Engineer: The target is an anti-sigma factor antagonist from Steroidobacteraceae: MEPKDYTMDLDQKLSMGELRVDGEMTIYRANEVAQTLFASVRAHAGDVKLDLSEVSEFDTAGLQLVLMARRIVEANGHRLDLVRPSQCVAEVLDLCNVALTTDPTQAAA

The starting binder is a nanobody, numbered sequentially rather than by an antibody scheme: QVQLVESGGGLVQAGGSLRLSCAASGFTLGNNFIYWYRQAPGKEREWVAAILFINGATEYADSVKGRFTISRDNAKNTVYLQMNSLKPEDTAVYYCYVFLDGDYWGQGTQVTVSA

In silico complex, binder last:
Amino acid sequence: MEPKDYTMDLDQKLSMGELRVDGEMTIYRANEVAQTLFASVRAHAGDVKLDLSEVSEFDTAGLQLVLMARRIVEANGHRLDLVRPSQCVAEVLDLCNVALTTDPTQAAA
Amino acid sequence: QVQLVESGGGLVQAGGSLRLSCAASGFTLGNNFIYWYRQAPGKEREWVAAILFINGATEYADSVKGRFTISRDNAKNTVYLQMNSLKPEDTAVYYCYVFLDGDYWGQGTQVTVSA
């Protein structure tokens, strides 16, 4: 069942507004993760909760993928919330002041 | 010092084309998405297009798909937005944007599309 990769359970969770990414979200997997993640958020017509609990490595490329996914969801009039960040994700989010539930890219505060 | 400088805006008739440029300085574009946003009078700033600079992967808002093309020139540290089949609804200030250790916005370039 739970490979460290993007899982088939995604389709069921996406219909309920949840999406999970497993494994590395790094420069080395950026193309693979981007293709899957962006297709998944585009297929969903509502708010998205992005579960980051199984992310084992996370760098600035991973952050860029998360932010782009948020932009895609926001362009459809909805929100993308980050939920249950693993320790490595939380550290990068804190370092870069990225909020779990607020989009930092809208008109500057 | 990080800077983004937009250029290429102007007045154009509906159906026409413009190409915007975003020149980046003070950092090297790499594993960053570079975004174009726009803001029409009285409206919120909205995302238009984005390119992941390192590999050229692109994403577009539905309202511009098929009409706008984002591209890059690695040697010039520059991102372009080719806007074709322009409509009066595309009238806005267009901003280049990147997130690095925080938000970085250009000053914007005005695009006005007359009926």

Where does it sit?

Analyst: On a mostly helical surface. All structures and binding effects here are computed, not measured. Binder F33, Y35, W47, A50 and E59 surround target M68, while binder F99 lies against target L67, C96 and V98. The target's R42, Q64 and R71 offer polar contacts.

Engineer: What does E59D do in the binder's CDR2?

Analyst: E59 rests on target F38, M68 and I72 and forms a salt bridge with R42. The substitution is predicted to impair binding severely, and no reliable pose emerges. Aspartate keeps the charge, so the likely problem is its shorter reach.

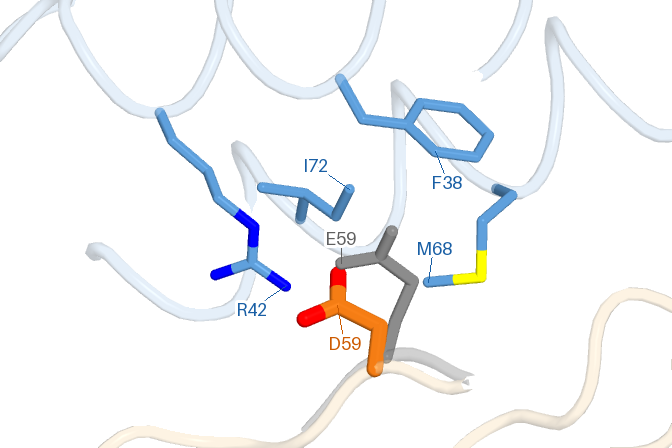
E59D laid onto the earlier pose near target F38, R42, M68 and I72, with the old side chain gray, the new one orange and target residues blue. In every panel, a dashed line is a polar contact in that particular model; the text follows the consensus of the predictions, so the two can differ.

Engineer: And Y97Q, in CDR3?

Analyst: Y97 only grazes target R71. The change is predicted to be neutral, so tyrosine stays. Binder W47 gains contact with R71, but glutamine engages that arginine no more than tyrosine does.

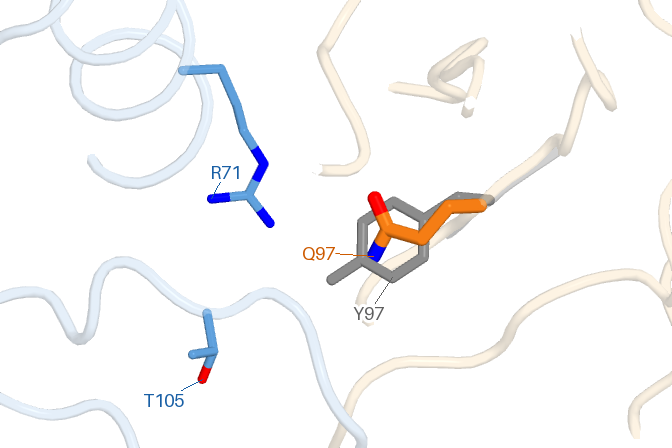
Y97Q with target R71 and T105.

Engineer: What about E59A?

Analyst: This removes the glutamate spanning target F38, M68, I72 and R42. Predicted affinity is far lower, with no dependable placement. Alanine presumably cannot reach the hydrophobic patch.

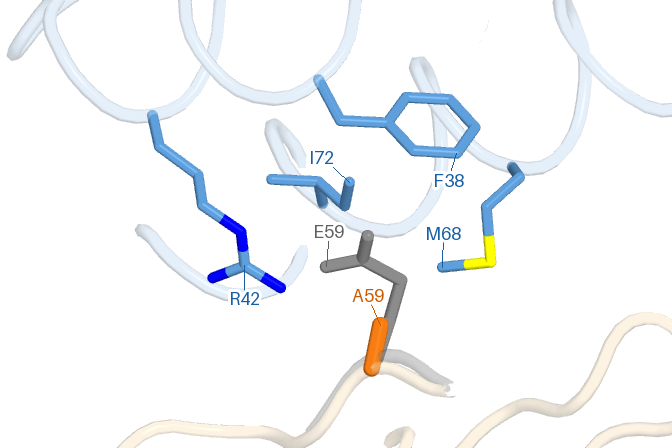
E59A laid onto the earlier pose, with target F38, R42, M68 and I72.

Engineer: How does Y97N fare?

Analyst: It replaces the ring that skims target R71. The variant comes out ahead in the prediction and becomes the working design. Binder N97 hydrogen-bonds to R71, and binder D103 gains a salt bridge to it. A short polar side chain may let both approach the arginine.

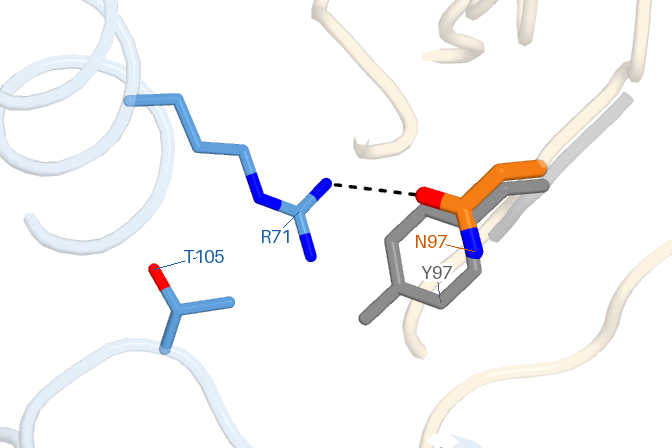
Y97N with target R71 and T105.

Engineer: What happens with Y35G, in CDR1?

Analyst: Y35 lies against target M68 and R71. The predicted effect is strongly negative. Glycine makes no lasting contact, probably leaving a gap at the center of the interface.

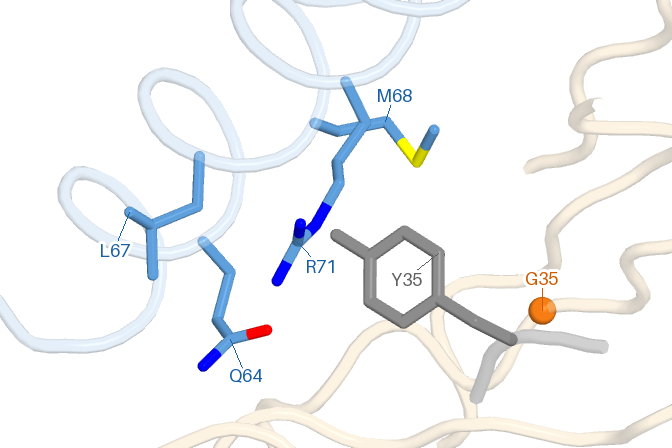
Y35G with target Q64, L67, M68 and R71.

Engineer: And N32E, in the same loop?

Analyst: In the working design, N32 only brushes target Q64. The substitution is predicted to improve binding and is carried forward. Glutamate settles against Q64, perhaps because its extra length closes the distance.

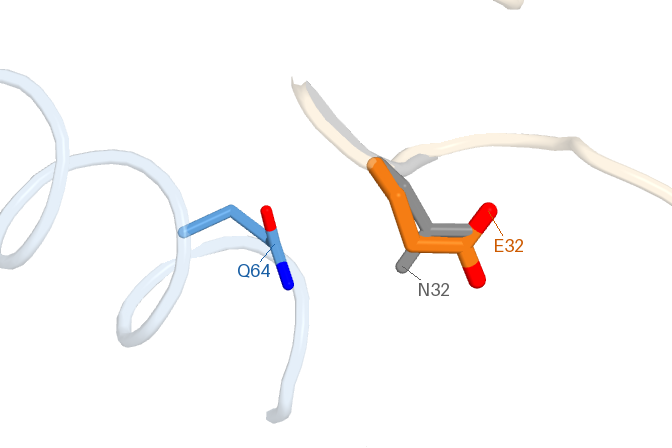
N32E beside target Q64.

Engineer: What does Y35F do?

Analyst: Y35 now donates a hydrogen bond to the backbone of target M68, besides touching M68 and R71. The variant falls far behind in the prediction. Phenylalanine keeps the packing and binder N31 gains a hydrogen bond to target T60, but the bond to M68 is gone. The hydroxyl appears important.

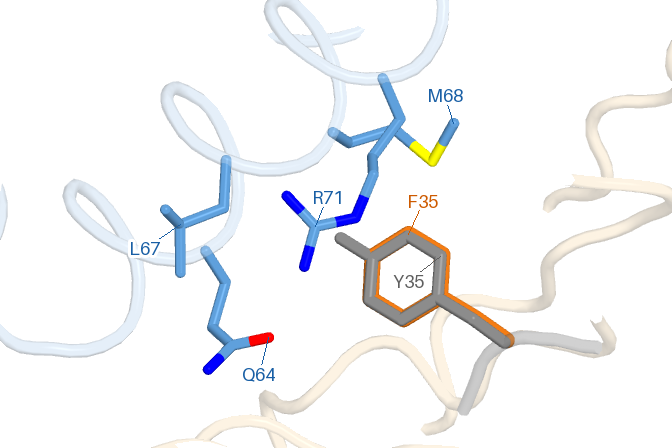
Y35F with target Q64, L67, M68 and R71.

Engineer: How about F33L, also in CDR1?

Analyst: F33 nestles among target F38, Q64 and M68, and its backbone hydrogen-bonds to Q64. Leucine is predicted to be highly deleterious. No trustworthy pose results, suggesting that hydrophobicity alone cannot replace the broad, flat ring.

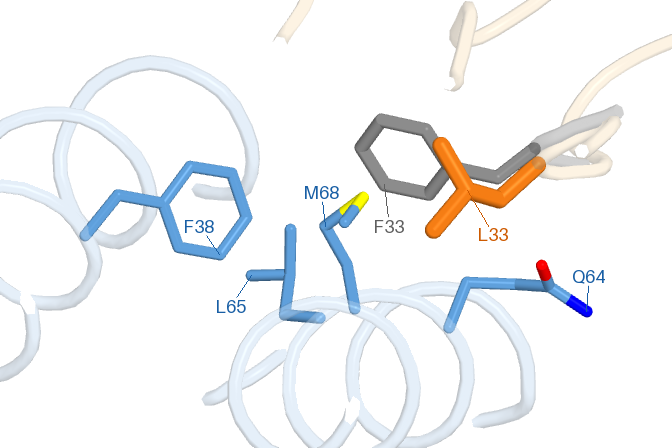
F33L laid onto the earlier pose, with target F38, Q64, L65 and M68.

Engineer: And N97W in the binder?

Analyst: In the current model, binder N97 has only a glancing contact with target R71. Predicted affinity is much lower with tryptophan, and the binder's placement becomes uncertain. The bulky ring may crowd the space where R71 meets binder D103.

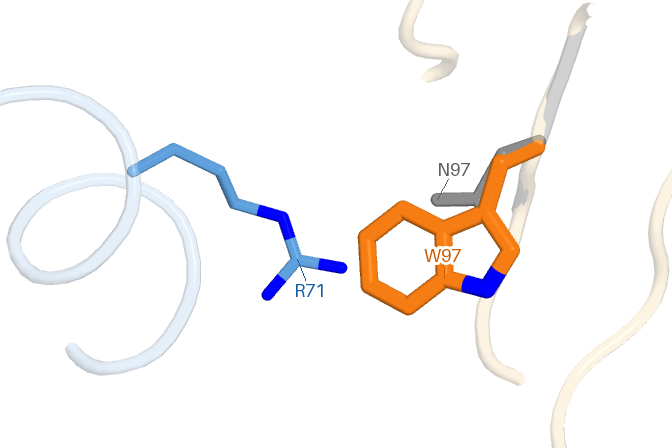
N97W laid onto the earlier pose, beside target R71.

Engineer: What about D103S, in CDR3?

Analyst: D103 supplies the salt bridge to target R71. Serine is predicted to impair binding greatly. It holds no steady contact, probably lacking both the charge and the reach to pair with arginine.

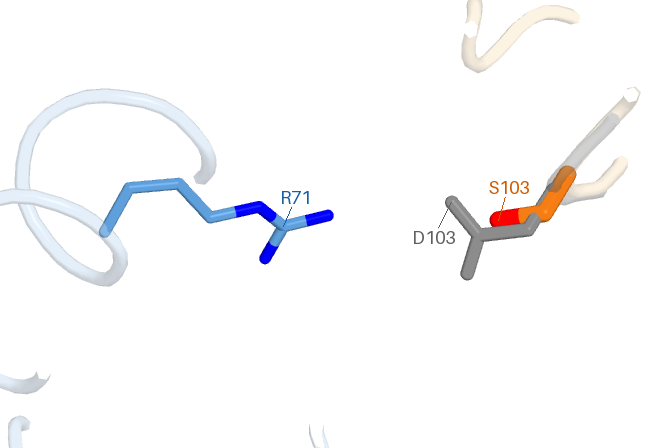
D103S beside target R71.

Engineer: What does F99Y do in that loop?

Analyst: F99 sits against target L63, L67, C96 and V98, with its backbone bonded to Q64. The predicted effect is positive, and Y99 joins the working design. It keeps these contacts except L63 and adds hydrogen bonds to the backbone of target C96 and N97. The backbone of binder D101 also bonds to target N97. The added hydroxyl plausibly fastens the ring to this edge of the site.

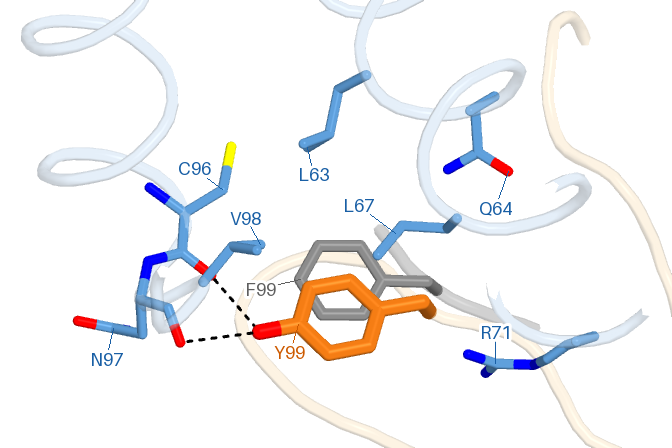
F99Y with target L63, Q64, L67, R71, C96, N97 and V98.

Engineer: And N97D in the binder?

Analyst: Here binder N97 hydrogen-bonds to target R71. Predicted affinity is about the same, so asparagine stays. Aspartate makes a salt bridge instead, which may add little when binder D103 already pairs with that arginine.

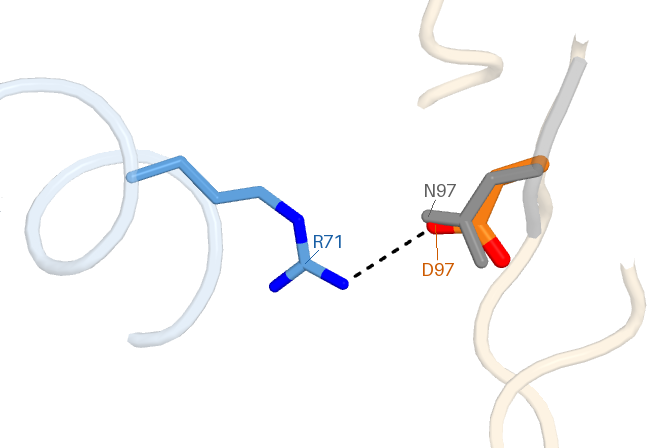
N97D beside target R71.

Engineer: How does L100N fare, in CDR3?

Analyst: L100 scarcely meets target C96. The variant comes out far behind in the prediction. Asparagine brushes target L63, Q64 and C96, and the salt bridge from binder D103 to target R71 disappears. Leucine may support the loop's shape.

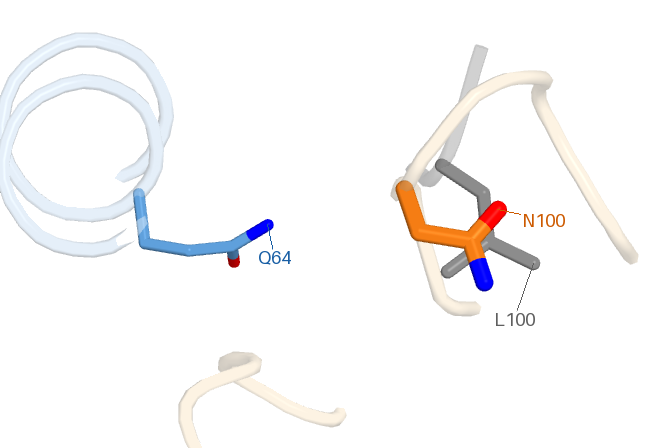
L100N near target Q64.

Engineer: What about N31D, in the binder's CDR1?

Analyst: Binder N31 rests on target A61. The substitution is predicted to be neutral and is not kept. Aspartate touches target T60 and A61, hydrogen-bonding to T60 and the A61 backbone, while binder I54 gains contact with target I27. The cost of stripping water from a charge may offset these gains.

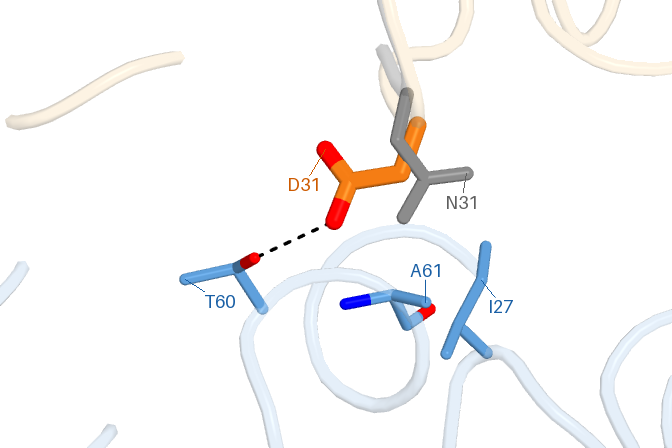
N31D with target I27, T60 and A61.

Engineer: And L100Y?

Analyst: This replaces the leucine that grazes target C96. The predicted effect is sharply negative. Tyrosine finds no stable contact, and binder Y99 and D101 lose their hydrogen bonds to target N97. Again, a disturbed CDR3 conformation seems likely.

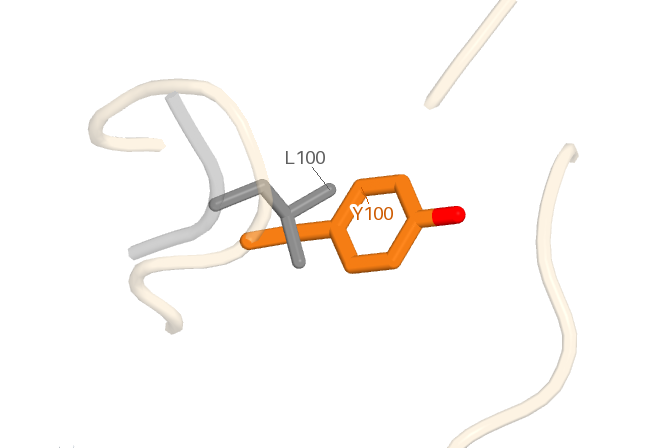
L100Y, with no target residue near enough to be drawn.

Engineer: What happens with Y35K?

Analyst: Y35 contacts target M68 and R71 and bonds to the M68 backbone. Lysine is predicted to be severely deleterious, and no convincing pose is found. It removes the ring and probably puts a positive charge beside R71.

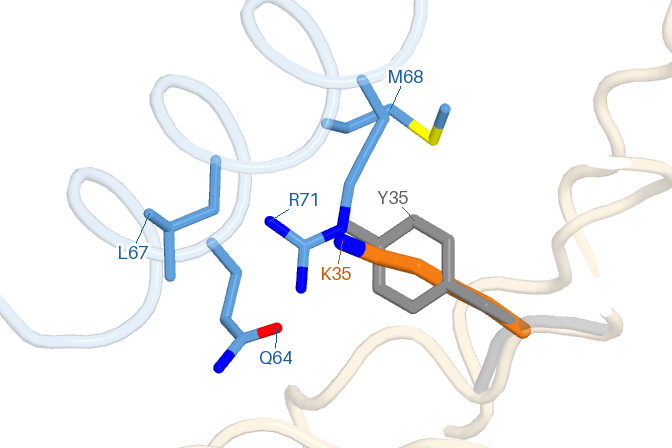
Y35K laid onto the earlier pose, with target Q64, L67, M68 and R71.

Engineer: How about F33H?

Analyst: F33 fills the space between target F38, Q64 and M68. Predicted affinity is far lower. Histidine keeps the backbone bond to Q64, adds one to that residue's backbone and touches Q64, L65 and M68, but loses F38. The smaller, more polar ring seems a poor match for this patch.

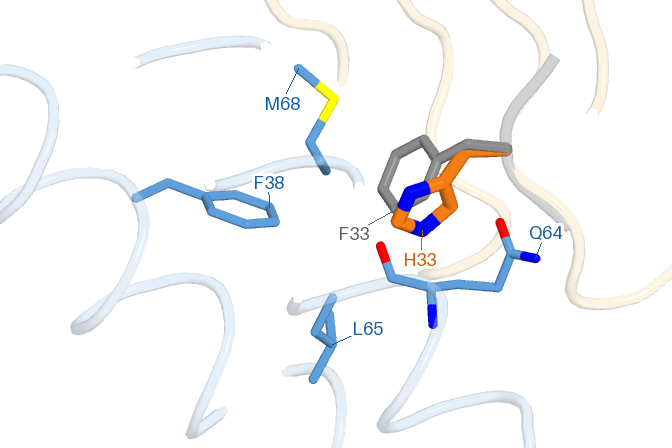
F33H with target F38, Q64, L65 and M68.

Engineer: And E59Y?

Analyst: E59 now lies on target F38 and M68 and pairs with R42. The variant comes out level in the prediction, so glutamate stays. Tyrosine keeps F38 and M68 without the salt bridge. Binder N31 gains a hydrogen bond to target T60, while binder W47 and Y99 lose packing against target I72 and C96, respectively. Taken with aspartate and alanine, this suggests that reach matters more than charge here.

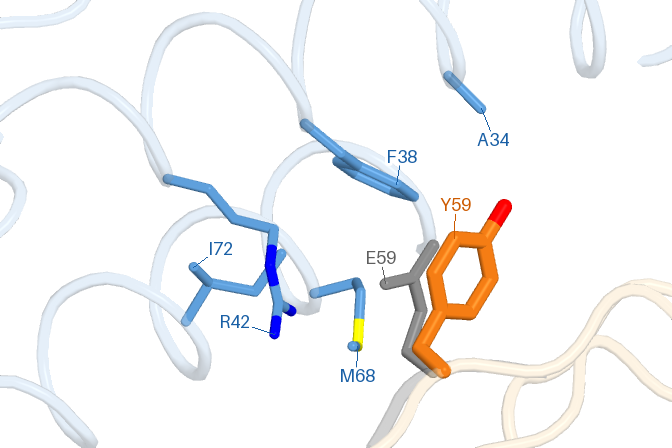
E59Y with target A34, F38, R42, M68 and I72.

Engineer: Which design is best overall?

Analyst: N32E+Y97N+F99Y, which has a confidently modelled interface and much higher predicted affinity than the start: QVQLVESGGGLVQAGGSLRLSCAASGFTLGNEFIYWYRQAPGKEREWVAAILFINGATEYADSVKGRFTISRDNAKNTVYLQMNSLKPEDTAVYYCNVYLDGDYWGQGTQVTVSA

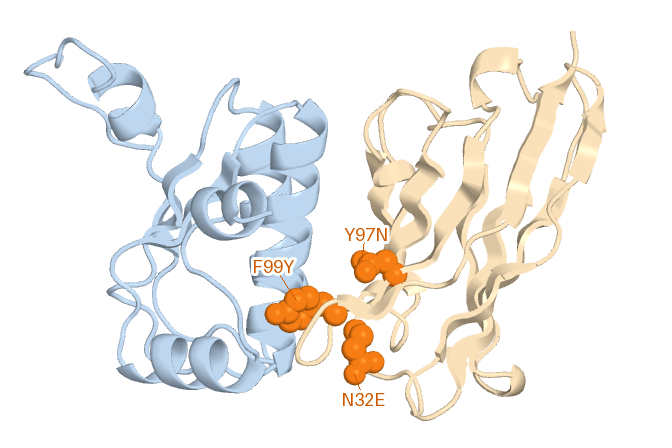
The final complex, with the target pale blue, the binder pale orange and the side chains of N32E+Y97N+F99Y as orange spheres.

Engineer: What does this target want from a binder?

Analyst: The predictions favor covering target F38 and M68 with phenylalanine at binder position 33 and a long side chain, glutamate or tyrosine, at 59. They favor tyrosine at 35 and 99, where a ring packs while a hydroxyl can reach the target's backbone. Around target R71, they prefer a short polar residue at binder 97, asparagine or aspartate, together with aspartate at 103. Glutamate at binder 32 suits target Q64.

They disfavor shortening binder residue 59, putting leucine or histidine at 33, removing the hydroxyl or ring at 35, placing tryptophan at 97 and losing the acid at 103. They also favor keeping binder L100, although it hardly touches the target, probably because its neighbors' contacts depend on it.